# Mutating a minibinder against a DUF4440 domain-containing protein

The target is a DUF4440 domain-containing protein from Micromonosporaceae: MEIDRAEVVAEVTAAFAGYEQALVDGDADRICGYFWQSDRTVRFGLADHQYGWDEQRTWRAAQPALPPGRRLVDPVVTTFGPDLAVVTTRFGYPGAAATGRQTQTWVRLPVGWRIVTAHVSEPAGTPT

The starting binder has 75 residues: MKVLDGFTPEEFLEIFKKALKERGFSDEEIEELEKEVREFAEKNGLDFQVYVDEEGRPTIFVLKTPDGRLMIILK

In silico complex, binder last:
Amino acid sequence: MEIDRAEVVAEVTAAFAGYEQALVDGDADRICGYFWQSDRTVRFGLADHQYGWDEQRTWRAAQPALPPGRRLVDPVVTTFGPDLAVVTTRFGYPGAAATGRQTQTWVRLPVGWRIVTAHVSEPAGTPT
Amino acid sequence: MKVLDGFTPEEFLEIFKKALKERGFSDEEIEELEKEVREFAEKNGLDFQVYVDEEGRPTIFVLKTPDGRLMIILK
Repeated sequence: MEIDRAEVVAEVTAAFAGYEQALVDGDADRICGYFWQSDRTVRFGLADHQYGWDEQRTWRAAQPALPPGRRLVDPVVTTFGPDLAVVTTRFGYPGAAATGRQTQTWVRLPVGWRIVTAHVSEPAGTPT
Repeated sequence: MKVLDGFTPEEFLEIFKKALKERGFSDEEIEELEKEVREFAEKNGLDFQVYVDEEGRPTIFVLKTPDGRLMIILK
């Protein structure tokens, strides 16, 4: 199994950039189009979760636009053979530390690269 | 998306600031984002990439150093 073959890294990087652009654009259909269209797809968000693509589509359609100026700090693309990748990054918005973290598992399906699992987190807040 | 590279730091910042102005960012927002870009680049700014959409508009700005990467995505 070849790890980080340059051509595979480039493909996943392009797919990830396209997904991030869709997210910033607030284009719910394009965002969901980067996910595996299956009832087995899982996303854990900061304050929400979706089991299955249909649940995510419904949830995403109701979300407000992201704040402008989204930045990713230290995005990492790692590939395992031609069909599997993990992408991680921290993220934030202007005026605040980049405390968000996201992890995505990408798989090359017949229809192209798709996110099959996503997890978003941030450090625990101050106790009340 | 098409990826452009080979920028000097000055060229990159000029494109970045123009892209922010065209999108209606306030002077304060532009100053904050530029400060973050400069602080990141001052560590070890070596490579700069700009992603453009099908209309040729710069939308993603990438800074790469030996120690890390910063990626800023604009609508």

The site spans a target helix carrying Ala17, Gln21, Val24 and Asp25, a strand from Arg71 to Val73, and neighboring loops. The binder's fourth strand runs along it, making backbone hydrogen bonds with target Arg70, Leu72 and Asp74.

All structures and changes in binding here are predictions, not measurements. Each design is built from and compared with the parent, meaning the best design so far.

## Met71Glu

Binding-wise, the Met71Glu variant is predicted to be impaired. On the binder's fourth strand, Met71 rests against target Ala17 and Leu72. Glutamate keeps the backbone bond and packing with Leu72 and reaches target Pro75, but leaves Ala17. This nonpolar patch probably accommodates a charge poorly, and methionine stays.

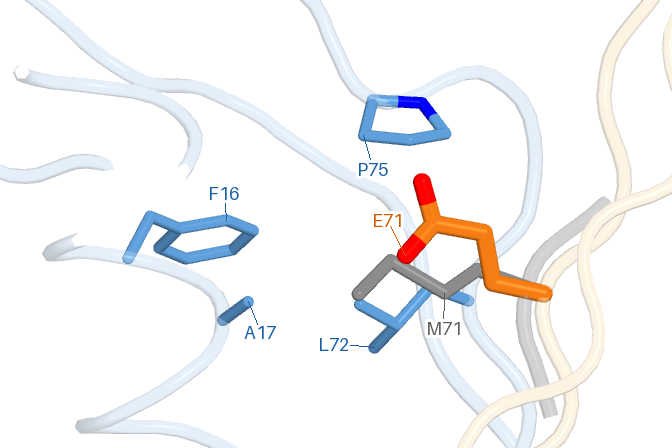
Met71Glu near target Ala17, Leu72 and Pro75, with the old side chain gray, the new one orange and target residues blue. These views use one predicted model apiece and draw its polar contacts as dashes; a bond that most other predictions lack is treated as absent in the text.

## Arg69Met and Lys75Pro

The predicted effect of Arg69Met with Lys75Pro is neutral for binding. On the fourth strand, methionine preserves arginine's backbone bonds to target Asp74 and its contact with target Pro75. At the binder's tip, proline meets target Val24 instead of Asp25. Other contacts come and go, including a lost hydrogen bond from binder Thr59 to target Gln21, so gains and losses may cancel. Neither mutation is kept.

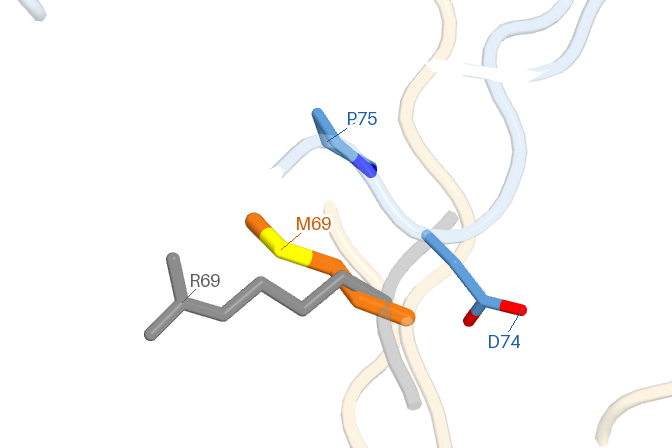
Arg69Met beside target Asp74 and Pro75.

## Leu33Ala

At a glance, Leu33Ala seems binding-neutral in the model. Leu33, on the binder's second helix, only grazes target Pro94, and alanine only grazes target Arg71. Leucine apparently has little to lose in this design, and the parent stands.

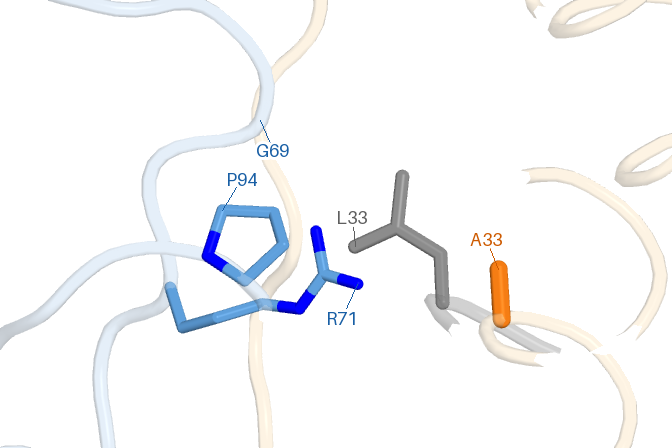
Leu33Ala with target Gly69, Arg71 and Pro94.

## Glu36Ile

The predicted binding outcome for Glu36Ile, compared with the parent, is a gain. Glu36, on the second helix, forms a salt bridge with target Arg71. Isoleucine gives that up but still lies against the arginine, while binder Met1, Phe25 and Glu32 pick up contacts with target Ala17, Gly69 and Pro94, respectively. The broader packing may outweigh the charge pair. Ile36 is carried forward.

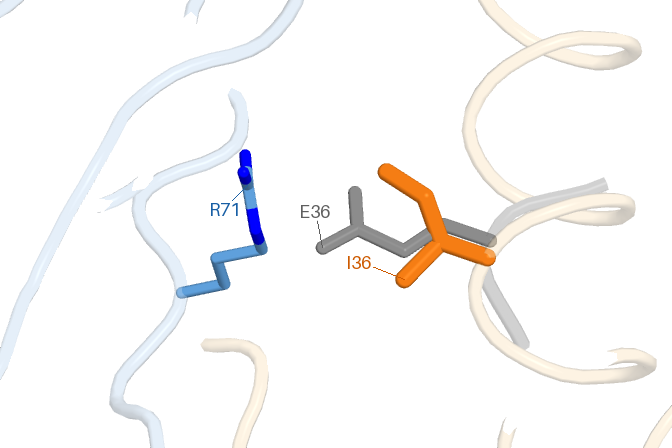
Glu36Ile beside target Arg71.

## Arg69Asp

Arg69Asp is predicted to improve binding. Both residues make the same backbone bonds to target Asp74 and sit against target Pro75, so the contacts do not explain why reversing the charge helps. Asp69 joins the parent.

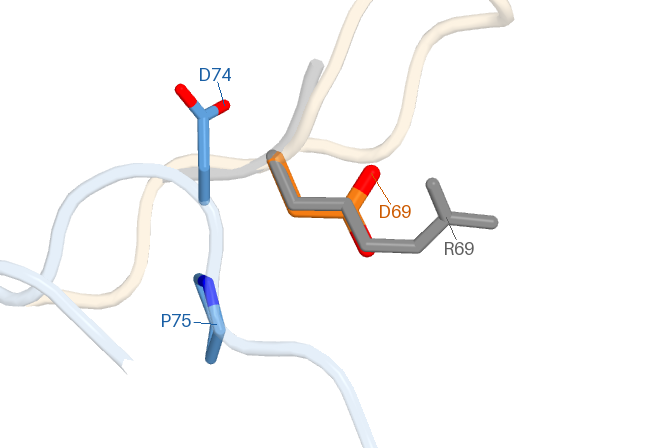
Arg69Asp beside target Asp74 and Pro75.

## Tyr51Phe and Leu74Tyr

Binding-wise, the variant with Tyr51Phe and Leu74Tyr is predicted to be severely impaired. Phe51, on the binder's second strand, still meets target Ala17. Tyr74, on the fourth, keeps its backbone bond to target Gln21 and adds contact with target Gly69. However, binder Phe25 leaves target Pro68 and Gly69, and binder Glu32 leaves target Pro94. The new ring may displace Phe25, though neither mutation is tested alone. Both are dropped.

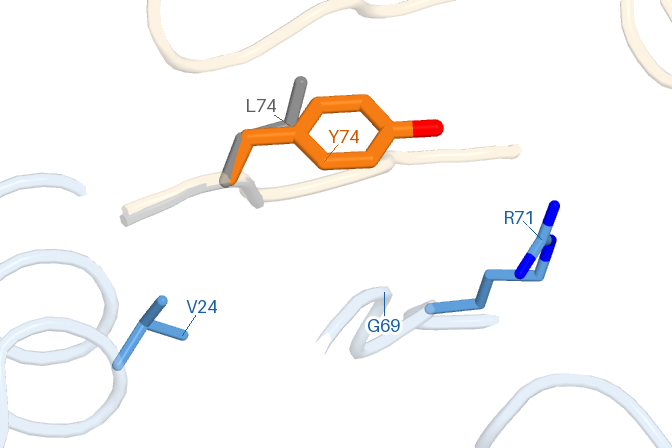
Leu74Tyr with target Val24, Gly69 and Arg71.

## Glu29Gln and Leu33Tyr

For Glu29Gln with Leu33Tyr, the computed effect is favorable for binding. Both sit on the second helix, where Leu33 by now rests against target Pro94. Tyrosine keeps that contact, extends over target Gly69 and Arg71, and hydrogen-bonds to Arg71 and the Gly69 backbone. A ring tipped with a hydroxyl plausibly suits this mixed polar and nonpolar surface. Binder residue 29 goes from no lasting contact to brushing Pro94. The gain belongs to the pair, and both enter the parent.

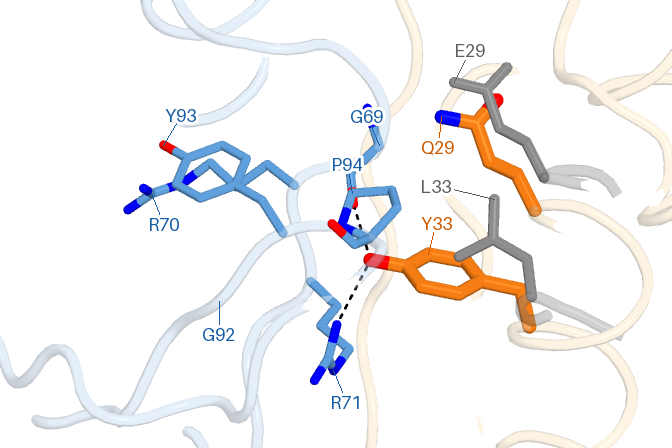
Leu33Tyr and Glu29Gln with target Gly69, Arg71 and Pro94.

## Lys75Pro

In the model, Lys75Pro seems to hurt binding badly. The binder's terminal residue again trades target Asp25 for Val24. Binder Tyr33 also loses its hydrogen bond to target Arg71, and binder Asp69 leaves target Pro75. Proline may constrain the end of the strand, and it removes a positive charge near an acid. Its earlier tolerance could reflect the different parent or the accompanying Arg69Met. Lysine stays.

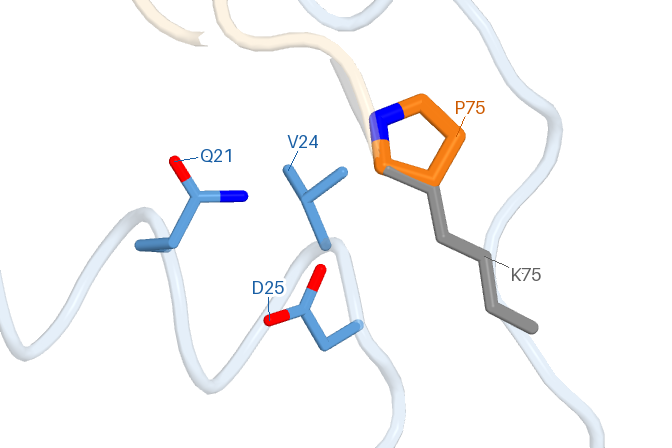
Lys75Pro with target Gln21, Val24 and Asp25.

## Gly68Arg

Against the parent, the predicted binding outcome for Gly68Arg is a loss. Gly68, on the binder's fourth strand, makes only glancing contact with target Asp74. Arginine forms a salt bridge there but also approaches the positive charge of target Arg90. Repulsion, or the loss of glycine's backbone freedom, may outweigh the bridge. Glycine is retained.

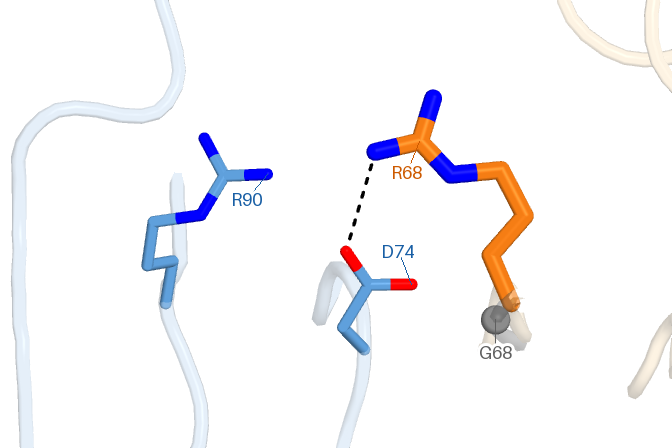
Gly68Arg with target Asp74 and Arg90.

## Asp5Ser and Lys75Pro

Together, Asp5Ser and Lys75Pro are predicted to weaken binding greatly. Binder position 5 lies in a loop and has no stable target contact with either side chain. Proline shifts from target Asp25 to Val24, and since it causes a large loss alone on this parent, it is the likely cause here. Neither is adopted.

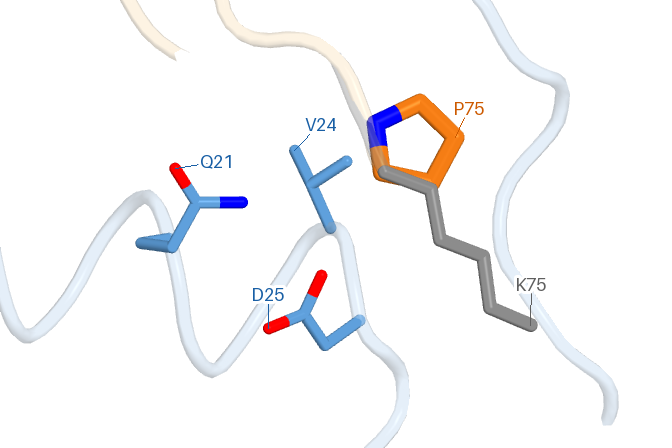
Lys75Pro near target Gln21, Val24 and Asp25.

## Lys43Glu

Binding-wise, the Lys43Glu variant is predicted to be unchanged. This binder loop residue lies away from the target before and after, which probably explains why its charge matters little. The parent keeps lysine.

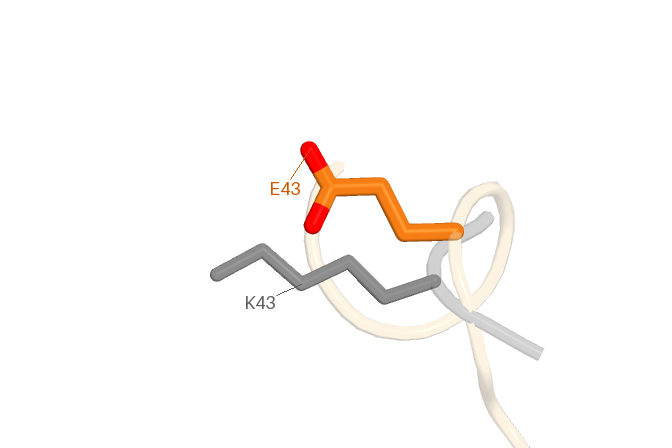
Lys43Glu, with no target residue near enough to draw.

## Ile73Val

The computed effect of Ile73Val is neutral for binding. On the fourth strand, Ile73 nestles among target Glu20, Gln21, Val24 and Leu72. The shorter valine no longer reaches Leu72 but holds the helix contacts and the backbone bond with target Arg70, which appears sufficient. Isoleucine remains.

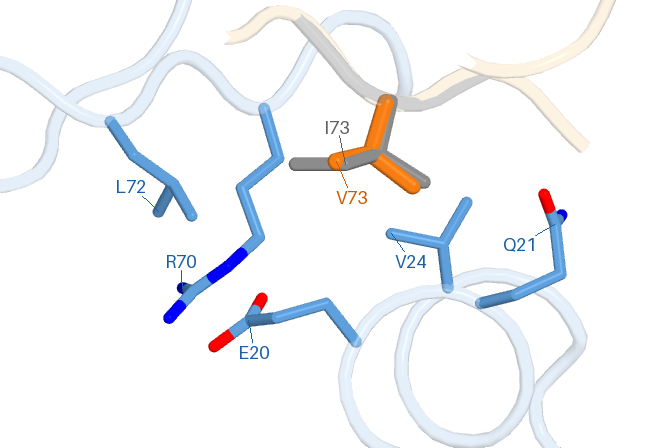
Ile73Val among target Glu20, Gln21, Val24, Arg70 and Leu72.

## Gly68Arg and Lys75Pro

Combining Gly68Arg and Lys75Pro seems to hurt predicted binding sharply. Arginine again pairs with target Asp74 close to Arg90, and proline moves from target Asp25 to Val24. Among other losses, binder Met71 parts from target Ala17. Each mutation is unfavorable alone, and neither rescues the other, so the parent stands.

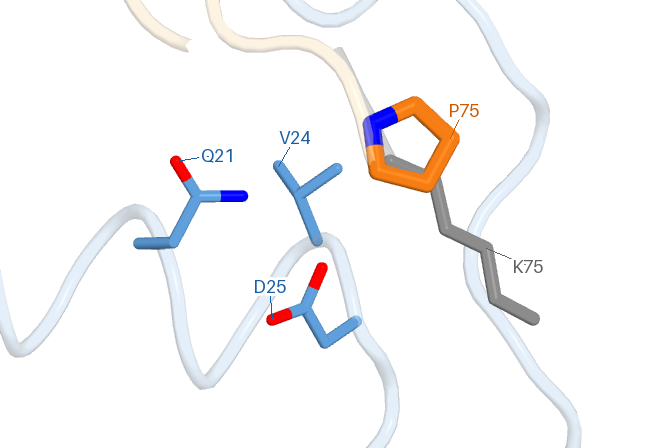
Lys75Pro alongside target Gln21, Val24 and Asp25.

## Tyr33Thr

Relative to the parent, the modelled binding outcome for Tyr33Thr is a loss. Threonine keeps none of tyrosine's contacts with target Gly69, Arg71 and Pro94, and binder Phe25 and Glu32 also lose their packing against the target loops. Because binder Gln29 is still present, this shows that tyrosine itself contributes, probably through its reach. Tyr33 stays.

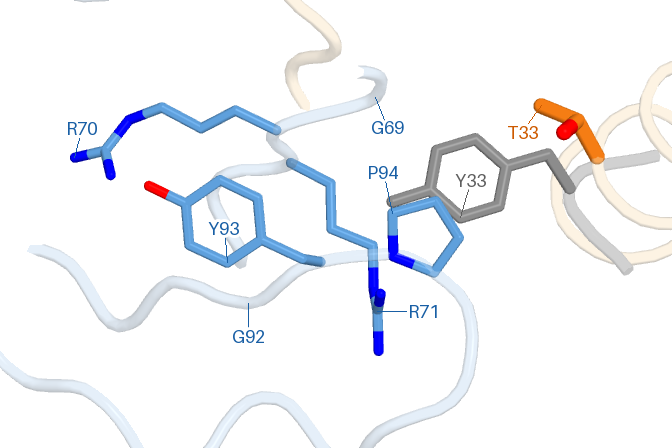
Tyr33Thr with target Gly69, Arg71 and Pro94.

## Leu74Ser

Leu74Ser is expected to weaken binding greatly. Binder Leu74 bonds to target Gln21 through its backbone, yet serine holds no lasting contact at all. Binder Ile36 and Met71 also slip from target Arg71 and Ala17, respectively. Leucine's size and shape may help seat the strand, an idea consistent with the earlier design containing Leu74Tyr. Leucine is kept.

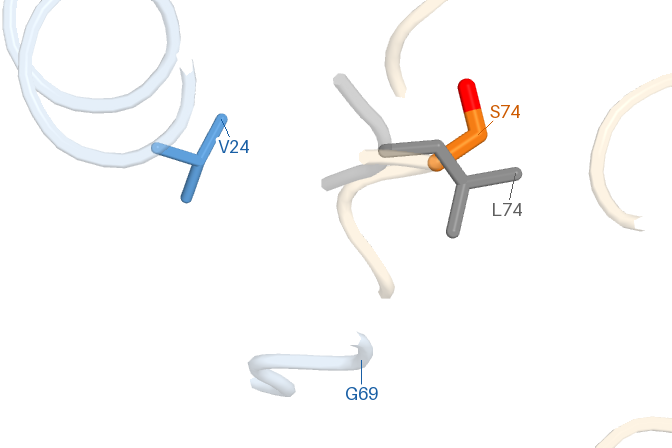
Leu74Ser with target Val24 and Gly69.

## Gly68His

In predicted binding, the Gly68His variant is impaired. Histidine turns glycine's light touch on target Asp74 into packing and a hydrogen bond. Meanwhile, target Arg71 loses its hydrogen bond with binder Tyr33 and its contact with binder Ile36. As arginine also fares worse here, the binder may need glycine's small size or flexibility. Gly68 remains.

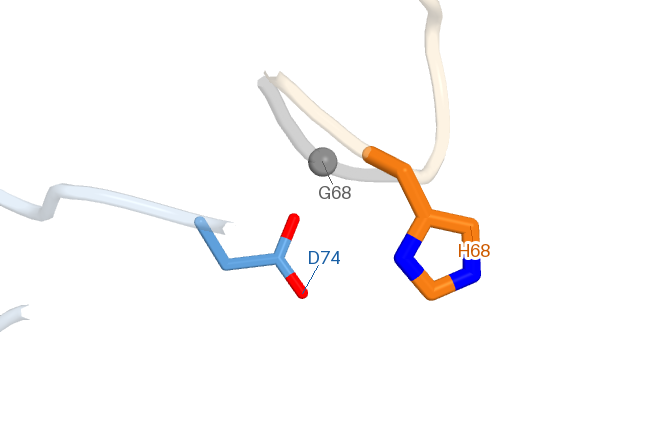
Gly68His beside target Asp74.

## Glu32Asn

For Glu32Asn, the predicted effect is unfavorable for binding. From the second helix, Glu32 lies against target Pro94 and hydrogen-bonds to the backbone of target Gly95. Asparagine does neither, perhaps because it is too short, and binder Tyr33 and Ile36 lose hold of target Arg71. Glutamate stays.

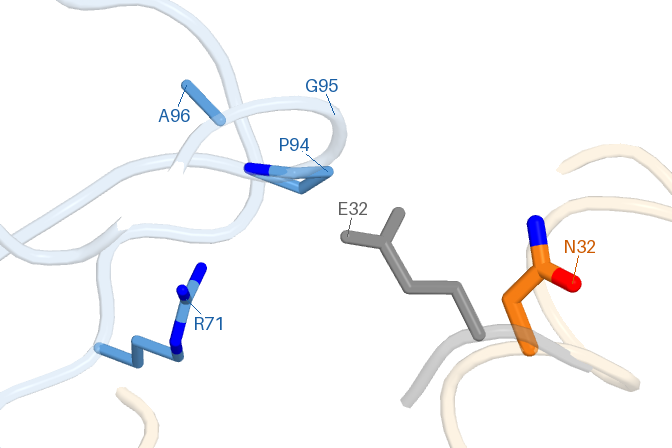
Glu32Asn with target Arg71, Pro94, Gly95 and Ala96.

## Asp69Val and Leu70Met

As modelled, Asp69Val with Leu70Met seems to hurt binding severely. Both fourth-strand positions keep their contacts, Val69 with target Asp74 and Pro75, and Met70 with target Arg71. Elsewhere, binder Met71 exchanges target Ala17 for Pro75, and target Arg71 loses its hydrogen bond with binder Tyr33 and its contact with binder Ile72. The strand may sit differently, but neither mutation can be singled out. Both are discarded.

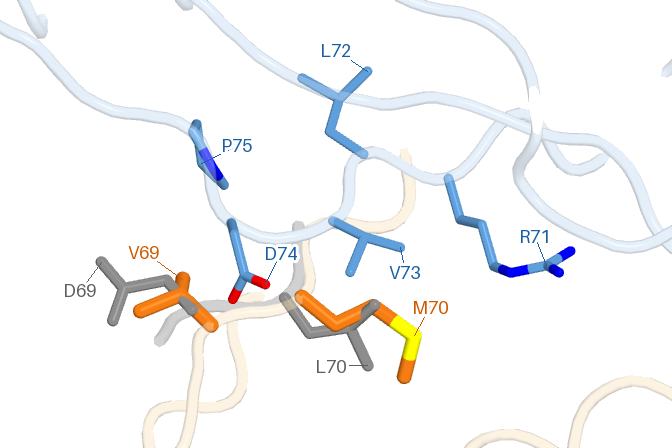
Asp69Val and Leu70Met along target Arg71 through Pro75.

## Met71Arg

The predicted binding outcome for Met71Arg, set against the parent, is a large loss. Binder Met71 packs against target Ala17 and Leu72, whereas the variant cannot be placed reliably on the target, so its contacts are unknown. As with glutamate, a charge probably suits this patch poorly. Methionine is retained.

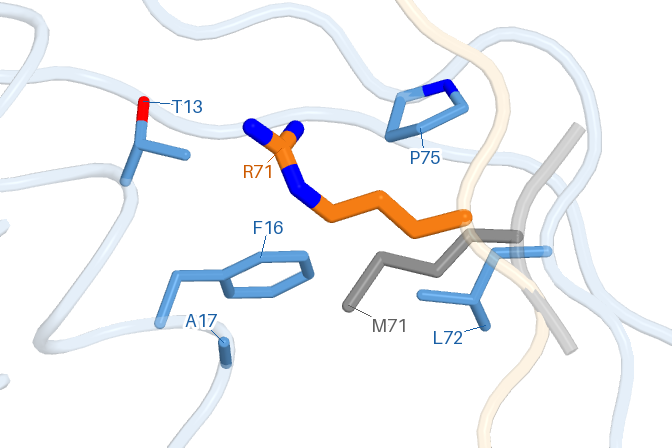
Met71Arg laid onto the parent's pose, with target Thr13, Phe16, Ala17, Leu72 and Pro75.

## What this target wants from a binder

The best design carries Glu29Gln, Leu33Tyr, Glu36Ile and Arg69Asp, and is predicted to bind far better than the start, with a confidently modelled interface.

Its sequence is: MKVLDGFTPEEFLEIFKKALKERGFSDEQIEEYEKIVREFAEKNGLDFQVYVDEEGRPTIFVLKTPDGDLMIILK

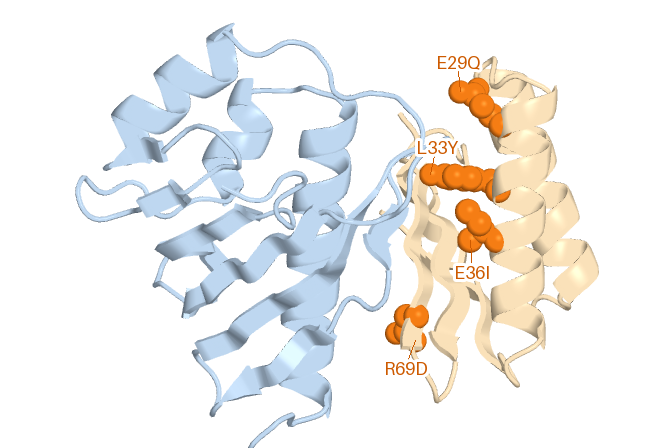
The whole final complex, with the target pale blue, the binder pale orange and the mutated side chains as orange spheres.

The predictions favor a binder strand that pairs with the backbone of target Arg70, Leu72 and Asp74 while presenting nonpolar side chains to the target helix. That means methionine at binder position 71 and isoleucine or valine at 73. Around them, the preferred binder residues are Gly68, Asp69, Leu74 and Lys75, although the contacts leave the aspartate's advantage unexplained.

On the binder's second helix, the predictions favor glutamate at 32 to reach target Pro94 and Gly95, tyrosine at 33 to span target Gly69, Arg71 and Pro94, and nonpolar isoleucine at 36 against Arg71.

They disfavor a charge at binder position 71, serine at 74, bulky replacements for Gly68 and, in the improved binder, proline at 75 or shorter side chains at 32 and 33. An added salt bridge or hydrogen bond is no guarantee of better predicted binding, so judge each mutation by what happens across the whole interface.